# A minibinder for a putative Mycobacteriales oxidoreductase

The binder covered an exposed β-strand edge on a putative oxidoreductase from Mycobacteriales, together with the largely nonpolar helices and loops around it. All structures and binding effects described here were model predictions, and experiments might show otherwise.

Target sequence: MIDVNLTGAWHTAKAAIPHLKDRGRGGSIIFINSTGGLTGVENIGHYVAAKHGLVGLMRSLALELASDRIRVNSVHPGSVDTDMIQNEATYAIFAPDLHEGARNRESLAVRFQSANALPIPWMEPRDISNAVLWLASEESRNMTGVALPVDAGQMAK

Starting binder: MSELTKELIKFFYENPKLKNDKDALRKVIDSIVEDFFKDSDEIGSESFKYGDWKVYIAFIPASSN

Computed backbone of the complex, before any changes:
Amino acid sequence: MIDVNLTGAWHTAKAAIPHLKDRGRGGSIIFINSTGGLTGVENIGHYVAAKHGLVGLMRSLALELASDRIRVNSVHPGSVDTDMIQNEATYAIFAPDLHEGARNRESLAVRFQSANALPIPWMEPRDISNAVLWLASEESRNMTGVALPVDAGQMAK
Amino acid sequence: MSELTKELIKFFYENPKLKNDKDALRKVIDSIVEDFFKDSDEIGSESFKYGDWKVYIAFIPASSN
């Protein structure tokens, strides 16, 4: 289903645009998406399609808002150490060969790490904040329309 | 949004000359991003003023359905 998440993100961003177009002030719009917006994932095609569509939205807005000095970019996290991945449903996806009693944070760290190029199983929310901070700041004043992976090299593989 | 995030955003509005304060910017962004990951089932968005700039951050949840 092209779900509430794509439509909701689109409508929320469009509602914010008039408030950001305050003349002569500039701004930065940052979408926190996922690696699913940049690559395919089996069996969740509607999620992948929605996430990819948001990249298209981001790039279109980047061009439309450039004359207002409003930059538009997205950050694409891989696995981040939160309840989003630290749960049995996610563990079963990464380790279907282990029985439920053997699936835990420690055994799953090995499986999450195998998806990455850097030798870490997951990132912290602070690692995503660092990318967002840079995109929000004047240090990235010449970046717009960029889909920036923060994924421990997953997308390079 | 957590109470901490609301207070940090309010601080930015009460201090309109606040810019080039990387520590303040980091604190509000850390708080917003942490709130987003805590409530990761729903679309989140937050905006604030940083000096003359407006910053808008949207979180698109990882749908697991």

The 65-residue binder paired its second strand with target Ser28, Ile30 and Ile32 through backbone hydrogen bonds. Its second helix lay against the target helix carrying Arg126, Ser129 and Leu133. Every substitution below was in the binder.

## Asp52Asn and Ile60Leu

Loop residue Asp52 grazed target Arg25 and Gly26, while strand residue Ile60 contacted target Phe31, Lys51 and Leu54. Computationally, the mutant bound less favorably than the starting design, which was kept. Leu60 reached target Asn5 but lost its backbone hydrogen bonds to target Ile32 and Lys51, suggesting frayed strand pairing.

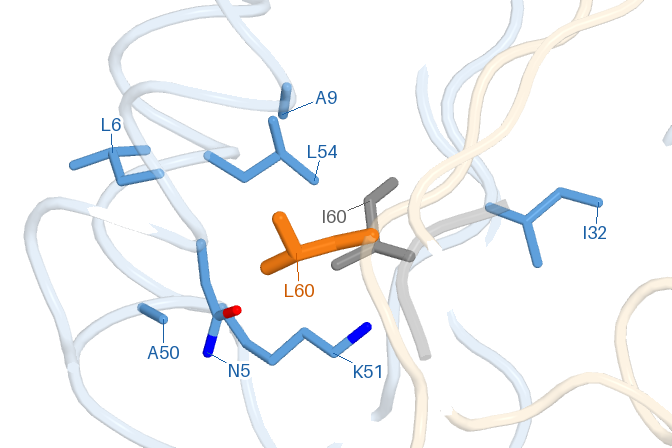
Ile60Leu near target Ile32, Lys51 and Leu54, with the old side chain gray, the new one orange and target residues blue. Each close-up shows one of several predicted models, with close polar atoms joined by dashes; the text follows the consensus of the predictions, so the two can differ.

## Phe37Tyr and Val55Ile

Helix residue Phe37 sat among target Val80, Thr82, Met84, Pro125 and Ile128, and strand residue Val55 touched target Ala136. According to the prediction, the pair made the binder better at holding the target, and both were carried forward. Each kept its partners, and binder Phe36 gained contact with target Ile32. The slightly larger side chains may have fitted more snugly, though neither was tested alone.

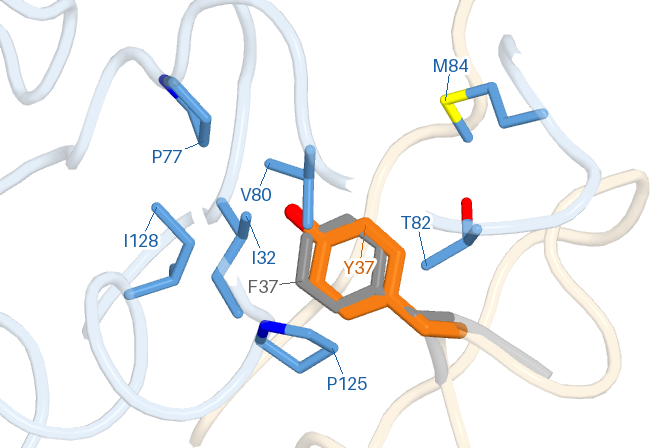
Phe37Tyr among target Val80, Thr82, Met84, Pro125 and Ile128.

## Leu25Met, Arg26Tyr, Tyr56Phe and Ile60Arg

Helix residues Leu25 and Arg26 touched target Leu133. On the strand, Tyr56 hydrogen-bonded to the backbone of target Thr12 and Ala13, and Ile60 lay against target Lys51. The mutant lost much predicted affinity relative to the best design so far. Phe56 gave up the hydroxyl's bonds but stayed paired, whereas Arg60 lost its backbone bonds, possibly repelled by target Lys51.

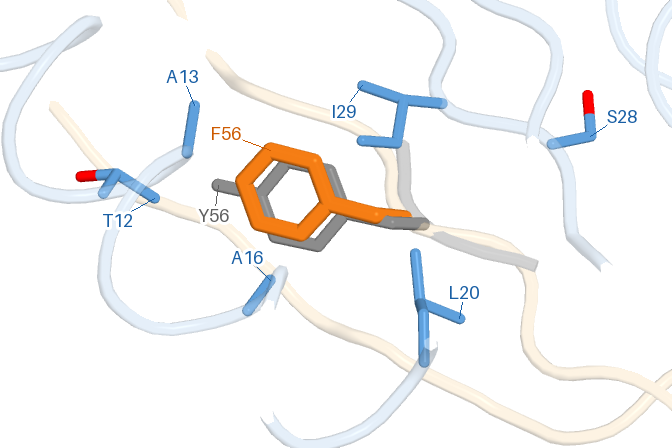
Tyr56Phe beside target Thr12, Ala13, Ala16 and Leu20.

## Phe36Met and Lys54Pro

Helix residue Phe36 rested on target Ile32, and Lys54 made backbone bonds to target Gly26 and Ser28. Predicted binding was much lower. Met36 only brushed its partner, and Pro54 lost the bond to target Gly26, plausibly because proline has no amide hydrogen to donate.

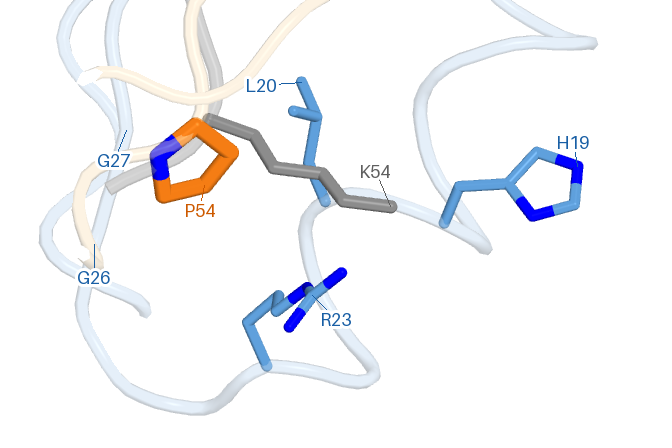
Lys54Pro near target Leu20, Gly26 and Gly27.

## Ile29Val and Pro61Glu

Binder Ile29, in the helix, contacted target Ser129, Val132 and Leu133, while Pro61, just past the strand, made a backbone bond to target Lys51. In short, binding was likely far worse. The binder shifted, Val29 lost target Leu133, and Glu61 found no steady partner. Reduced packing and the loss of proline's rigidity may both have contributed.

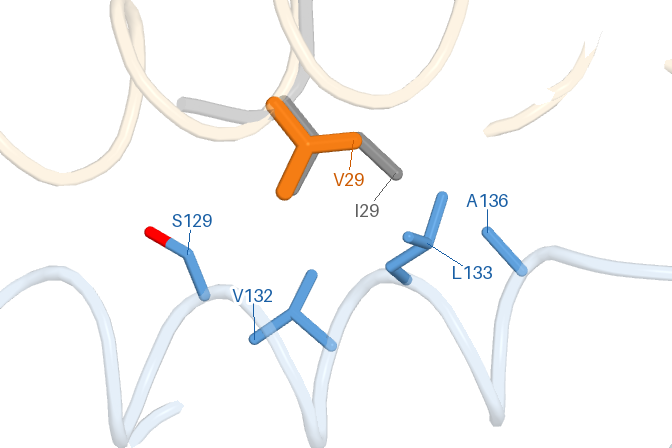
Ile29Val facing target Ser129, Val132 and Leu133.

## Arg26Gly, Phe36Val, Lys49Arg and Ser63Lys

Arg26 hydrogen-bonded to target Asn130, Phe36 touched target Ile32, first-strand Lys49 lay near target Arg23, and tail residue Ser63 met target Tyr47. Against the best design so far, the modelled hold was far looser. Gly26 lost the hydrogen bond, while Val36 and Lys63 kept their partners. Glycine and valine both favor helices poorly and may have destabilized this one.

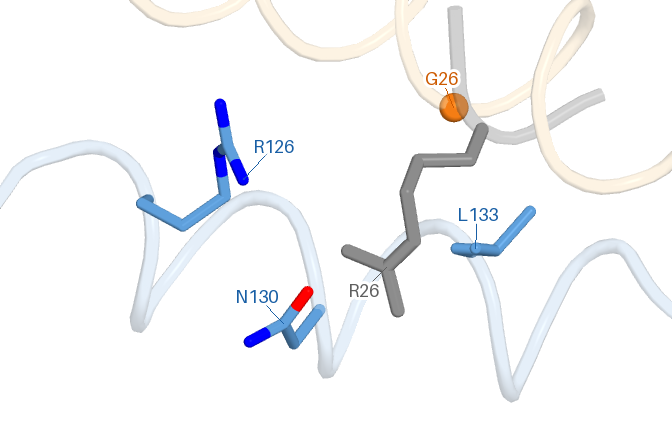
Arg26Gly opposite target Arg126, Asn130 and Leu133.

## Tyr37His, Tyr56Leu, Ile60Arg and Ser63Thr

Tyr37 occupied the pocket by target Pro125, while Tyr56, Ile60 and Ser63 touched target Thr12, Phe31 and Tyr47, respectively. Computationally, this mutant bound far less favorably. All those contacts disappeared, and Arg60 merely skimmed target Gly8. Weakening several nonpolar anchors together probably explained the drop.

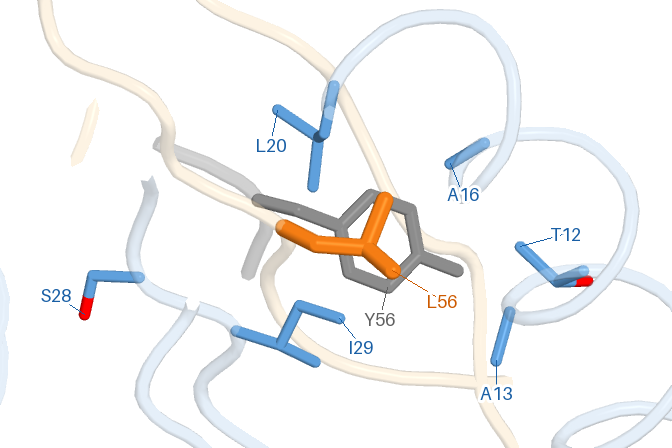
Tyr56Leu near target Ala13, Ala16 and Ile29.

## Ile43Gln, Ile55Tyr, Tyr56Phe and Asn65His

Loop residue Ile43 touched target Asn5 and Gly8, Ile55 faced target Ala136, Tyr56 paired with target Ser28 and Ile30, and terminal Asn65 was free. The prediction made the binder far worse at holding the target. It moved, placing Tyr55 against target Asn5, Ala9 and Leu54 and undoing the pairing at Phe56. Tyrosine may have been too bulky for position 55.

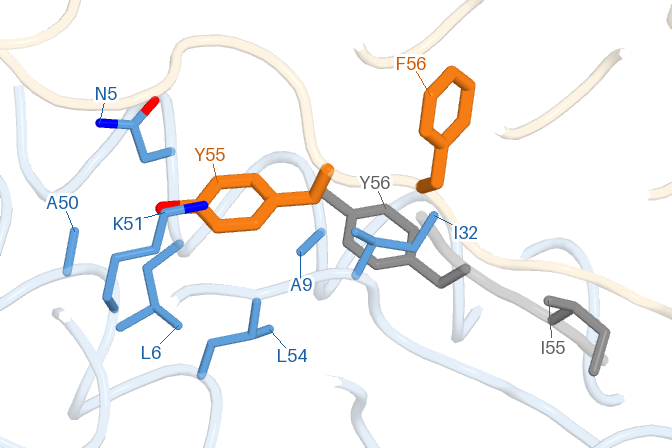
Tyr56Phe and Ile55Tyr near target Asn5, Ala9, Ile32 and Leu54, with the old binder laid onto the new pose.

## Arg26Gln, Val33Ser, Phe36Ile and Asn65Asp

Along the helix, Arg26, Val33 and Phe36 met target Asn130, Ser129 and Ile32, respectively; Asn65 had no steady partner. Predicted affinity fell sharply. The binder could not be placed reliably, so contacts offered no explanation.

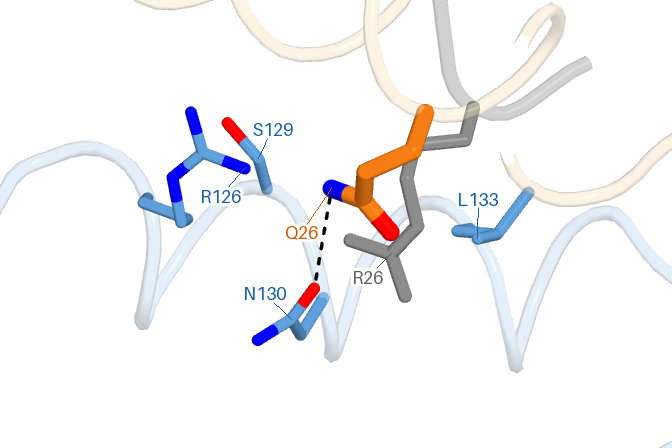
Arg26Gln with target Arg126, Ser129, Asn130 and Leu133.

## Ile57Val and Pro61Lys

Strand residue Ile57 bridged target Ile32 and Val132, and Pro61 bonded to target Lys51. Computed binding was much lower. In a shifted pose, Val57 no longer reached target Val132, and Lys61 traded the backbone bond for contact with target Met84. Both mutants replacing Pro61 moved, hinting that it helped position the strand.

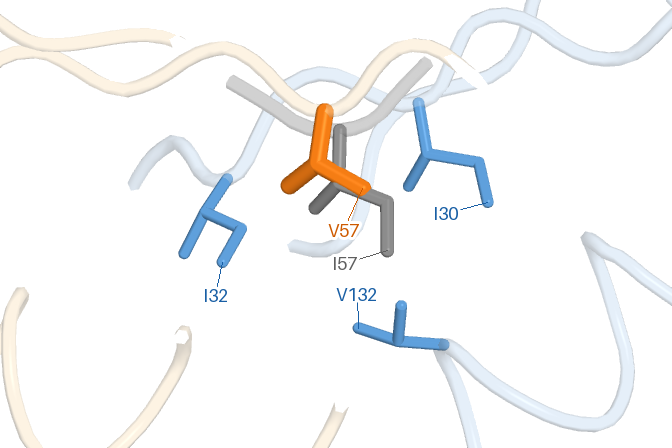
Ile57Val beside target Ile30, Ile32 and Val132.

## Ile29Leu and Ile43Arg

Binder Ile29 lay against target Ser129, Val132 and Leu133, and Ile43 against target Asn5 and Gly8. The predicted result was worse binding. Leu29 lost target Ser129, and Arg43 exchanged target Asn5 for Ala9. Isoleucine's shape may have suited one or both sites better.

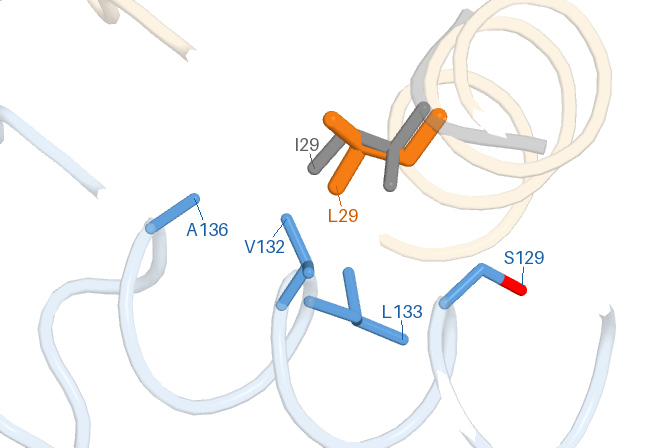
Ile29Leu facing target Ser129, Val132 and Leu133.

## Phe36Gln, Lys49Arg, Tyr56Trp and Phe59Tyr

Phe36 and strand residue Phe59 shared target Ile32, Lys49 neighbored target Arg23, and Tyr56 lay along target Thr12, Ala13 and Ala16. The modelled hold was looser than that of the best design so far. Trp56 added target Phe31, but Gln36 made little contact and Tyr59 lost target Met84. Added polarity probably suited this nonpolar patch poorly.

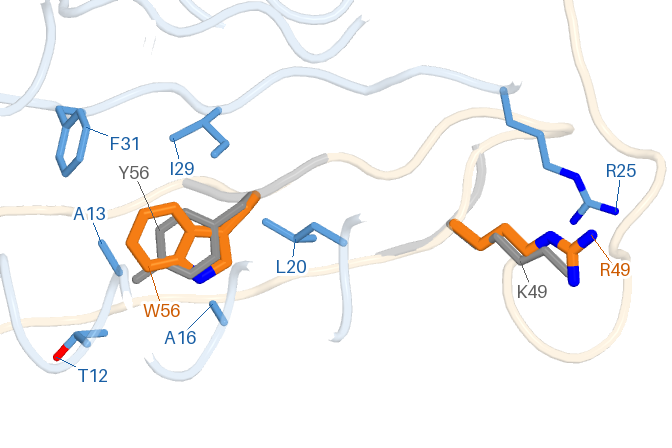
Tyr56Trp and Lys49Arg with target Thr12, Ala16, Arg25 and Phe31.

## Arg26Ser, Asp30Ser, Lys54Tyr and Ser63Ile

Arg26 sat near target Arg126, with which Asp30 formed a salt bridge. Lys54 touched target Leu20, and Ser63 target Tyr47. Computationally, the mutant bound comparably to the best design so far, and it was not adopted. The salt bridge and the like-charge pairing both vanished, while Tyr54 added target Arg23 and Ile63 added target Ile44. Gains and losses may have cancelled.

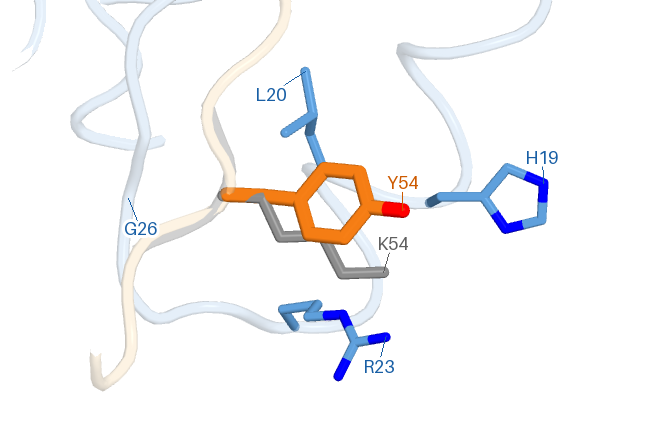
Lys54Tyr near target His19, Leu20 and Arg23.

## Ile43Val, Tyr56His, Phe59Leu and Ser63Asn

The original residues touched target Asn5, Ala13, Met84 and Tyr47, respectively. According to the prediction, the binder became far worse at holding the target. Of those contacts, only the last survived. Smaller side chains, including a more polar ring at position 56, probably left the interface underpacked.

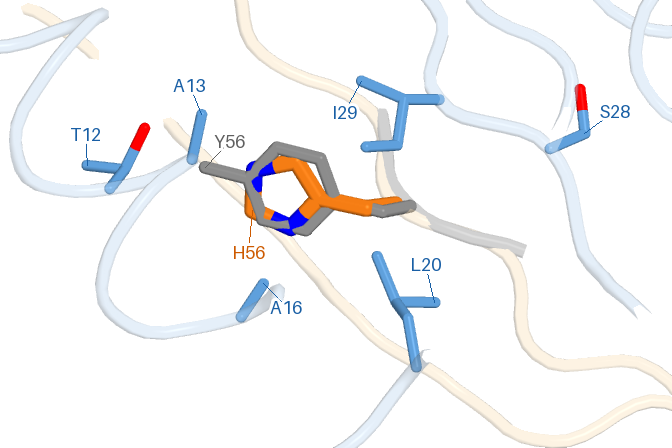
Tyr56His beside target Thr12, Ala13, Ala16 and Ile29.

## Lys22Phe, Val33Thr, Phe36Ala and Ala62Gln

Helix residue Lys22 formed a salt bridge with target Glu139, while Val33, Phe36 and tail residue Ala62 touched target Ser129, Ile32 and Met84, respectively. The mutant suffered a large loss of predicted affinity. Gln62 bonded to the backbone of target Asn33, apparently too little to offset the lost salt bridge and the missing ring at position 36.

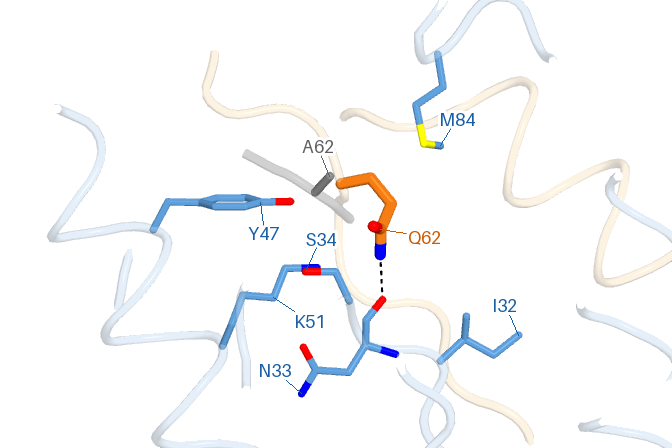
Ala62Gln near target Asn33, Tyr47 and Met84.

## Phe36Leu and Asp52Glu

In the best design so far, Phe36 touched target Ile32 and Asp52 formed a salt bridge with target Arg25. Predicted binding was lower for the mutant. Leu36 had no steady contact and Glu52 lost the bridge, suggesting that reach and shape mattered even when chemical character was conserved.

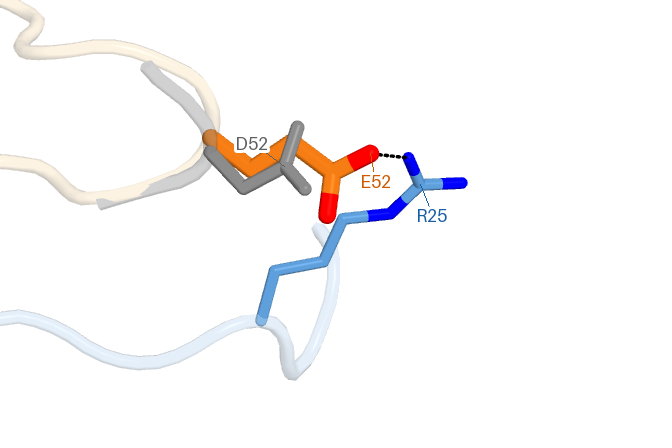
Asp52Glu beside target Arg25.

## Tyr13Glu, Trp53Lys, Tyr56Phe and Ala62Pro

Tyr13, in the first helix, had no steady target contact. Strand residue Trp53 lay against target Ser137 and Glu138, Tyr56 bonded to target Thr12 and Ala13, and Ala62 touched target Met84. In short, better binding was predicted, and all four were kept. Lys53 formed a salt bridge with target Glu138, and Pro62 a backbone bond to target Tyr47. Phe56 retained its pairing and most packing, implying that the hydroxyl was dispensable here. The new bonds may have helped, but no substitution was isolated.

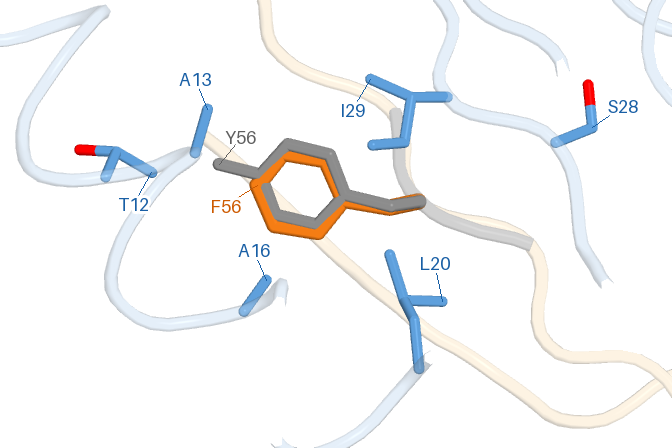
Tyr56Phe against target Thr12, Ala13, Ala16 and Ile29.

## What this target wants from a binder

The best design overall carried Tyr13Glu, Phe37Tyr, Trp53Lys, Val55Ile, Tyr56Phe and Ala62Pro. It was predicted to bind better than the start, with a confidently modelled interface.

Final binder: MSELTKELIKFFEENPKLKNDKDALRKVIDSIVEDFYKDSDEIGSESFKYGDKKIFIAFIPPSSN

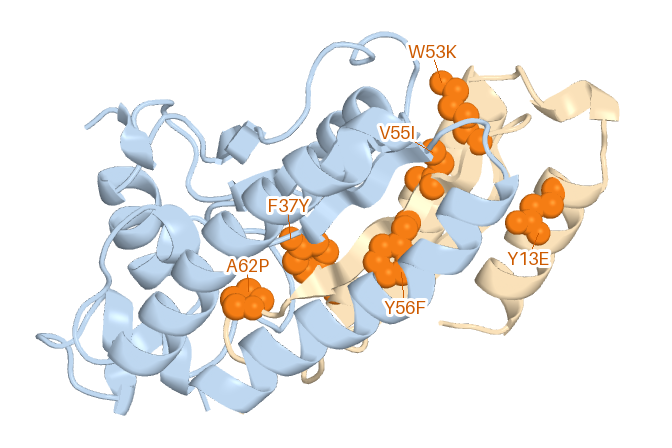
The final complex, with the target pale blue, the binder pale orange and the substituted side chains as orange spheres.

The predictions favored an intact binder strand paired with target Ser28, Ile30 and Ile32. It carried isoleucine at positions 55, 57 and 60, phenylalanine or tyrosine at 56 and phenylalanine at 59, and was followed by Pro61. On the binder's helix, they favored Ile29, Phe36 and an aromatic ring at 37 reaching target Pro125, a contact that many poorer mutants lost. At the rim, binder Lys22, Asp52 and Lys53 complemented target Glu139, Arg25 and Glu138, while positions 26, 30, 54 and 63 tolerated one joint replacement.

Because substitutions always came in groups, individual preferences remained inferences. With that caution, the predictions argued against proline at binder position 54, a bulky ring at 55, arginine at 60, a charged residue at 61, and smaller or more polar side chains at the nonpolar anchors.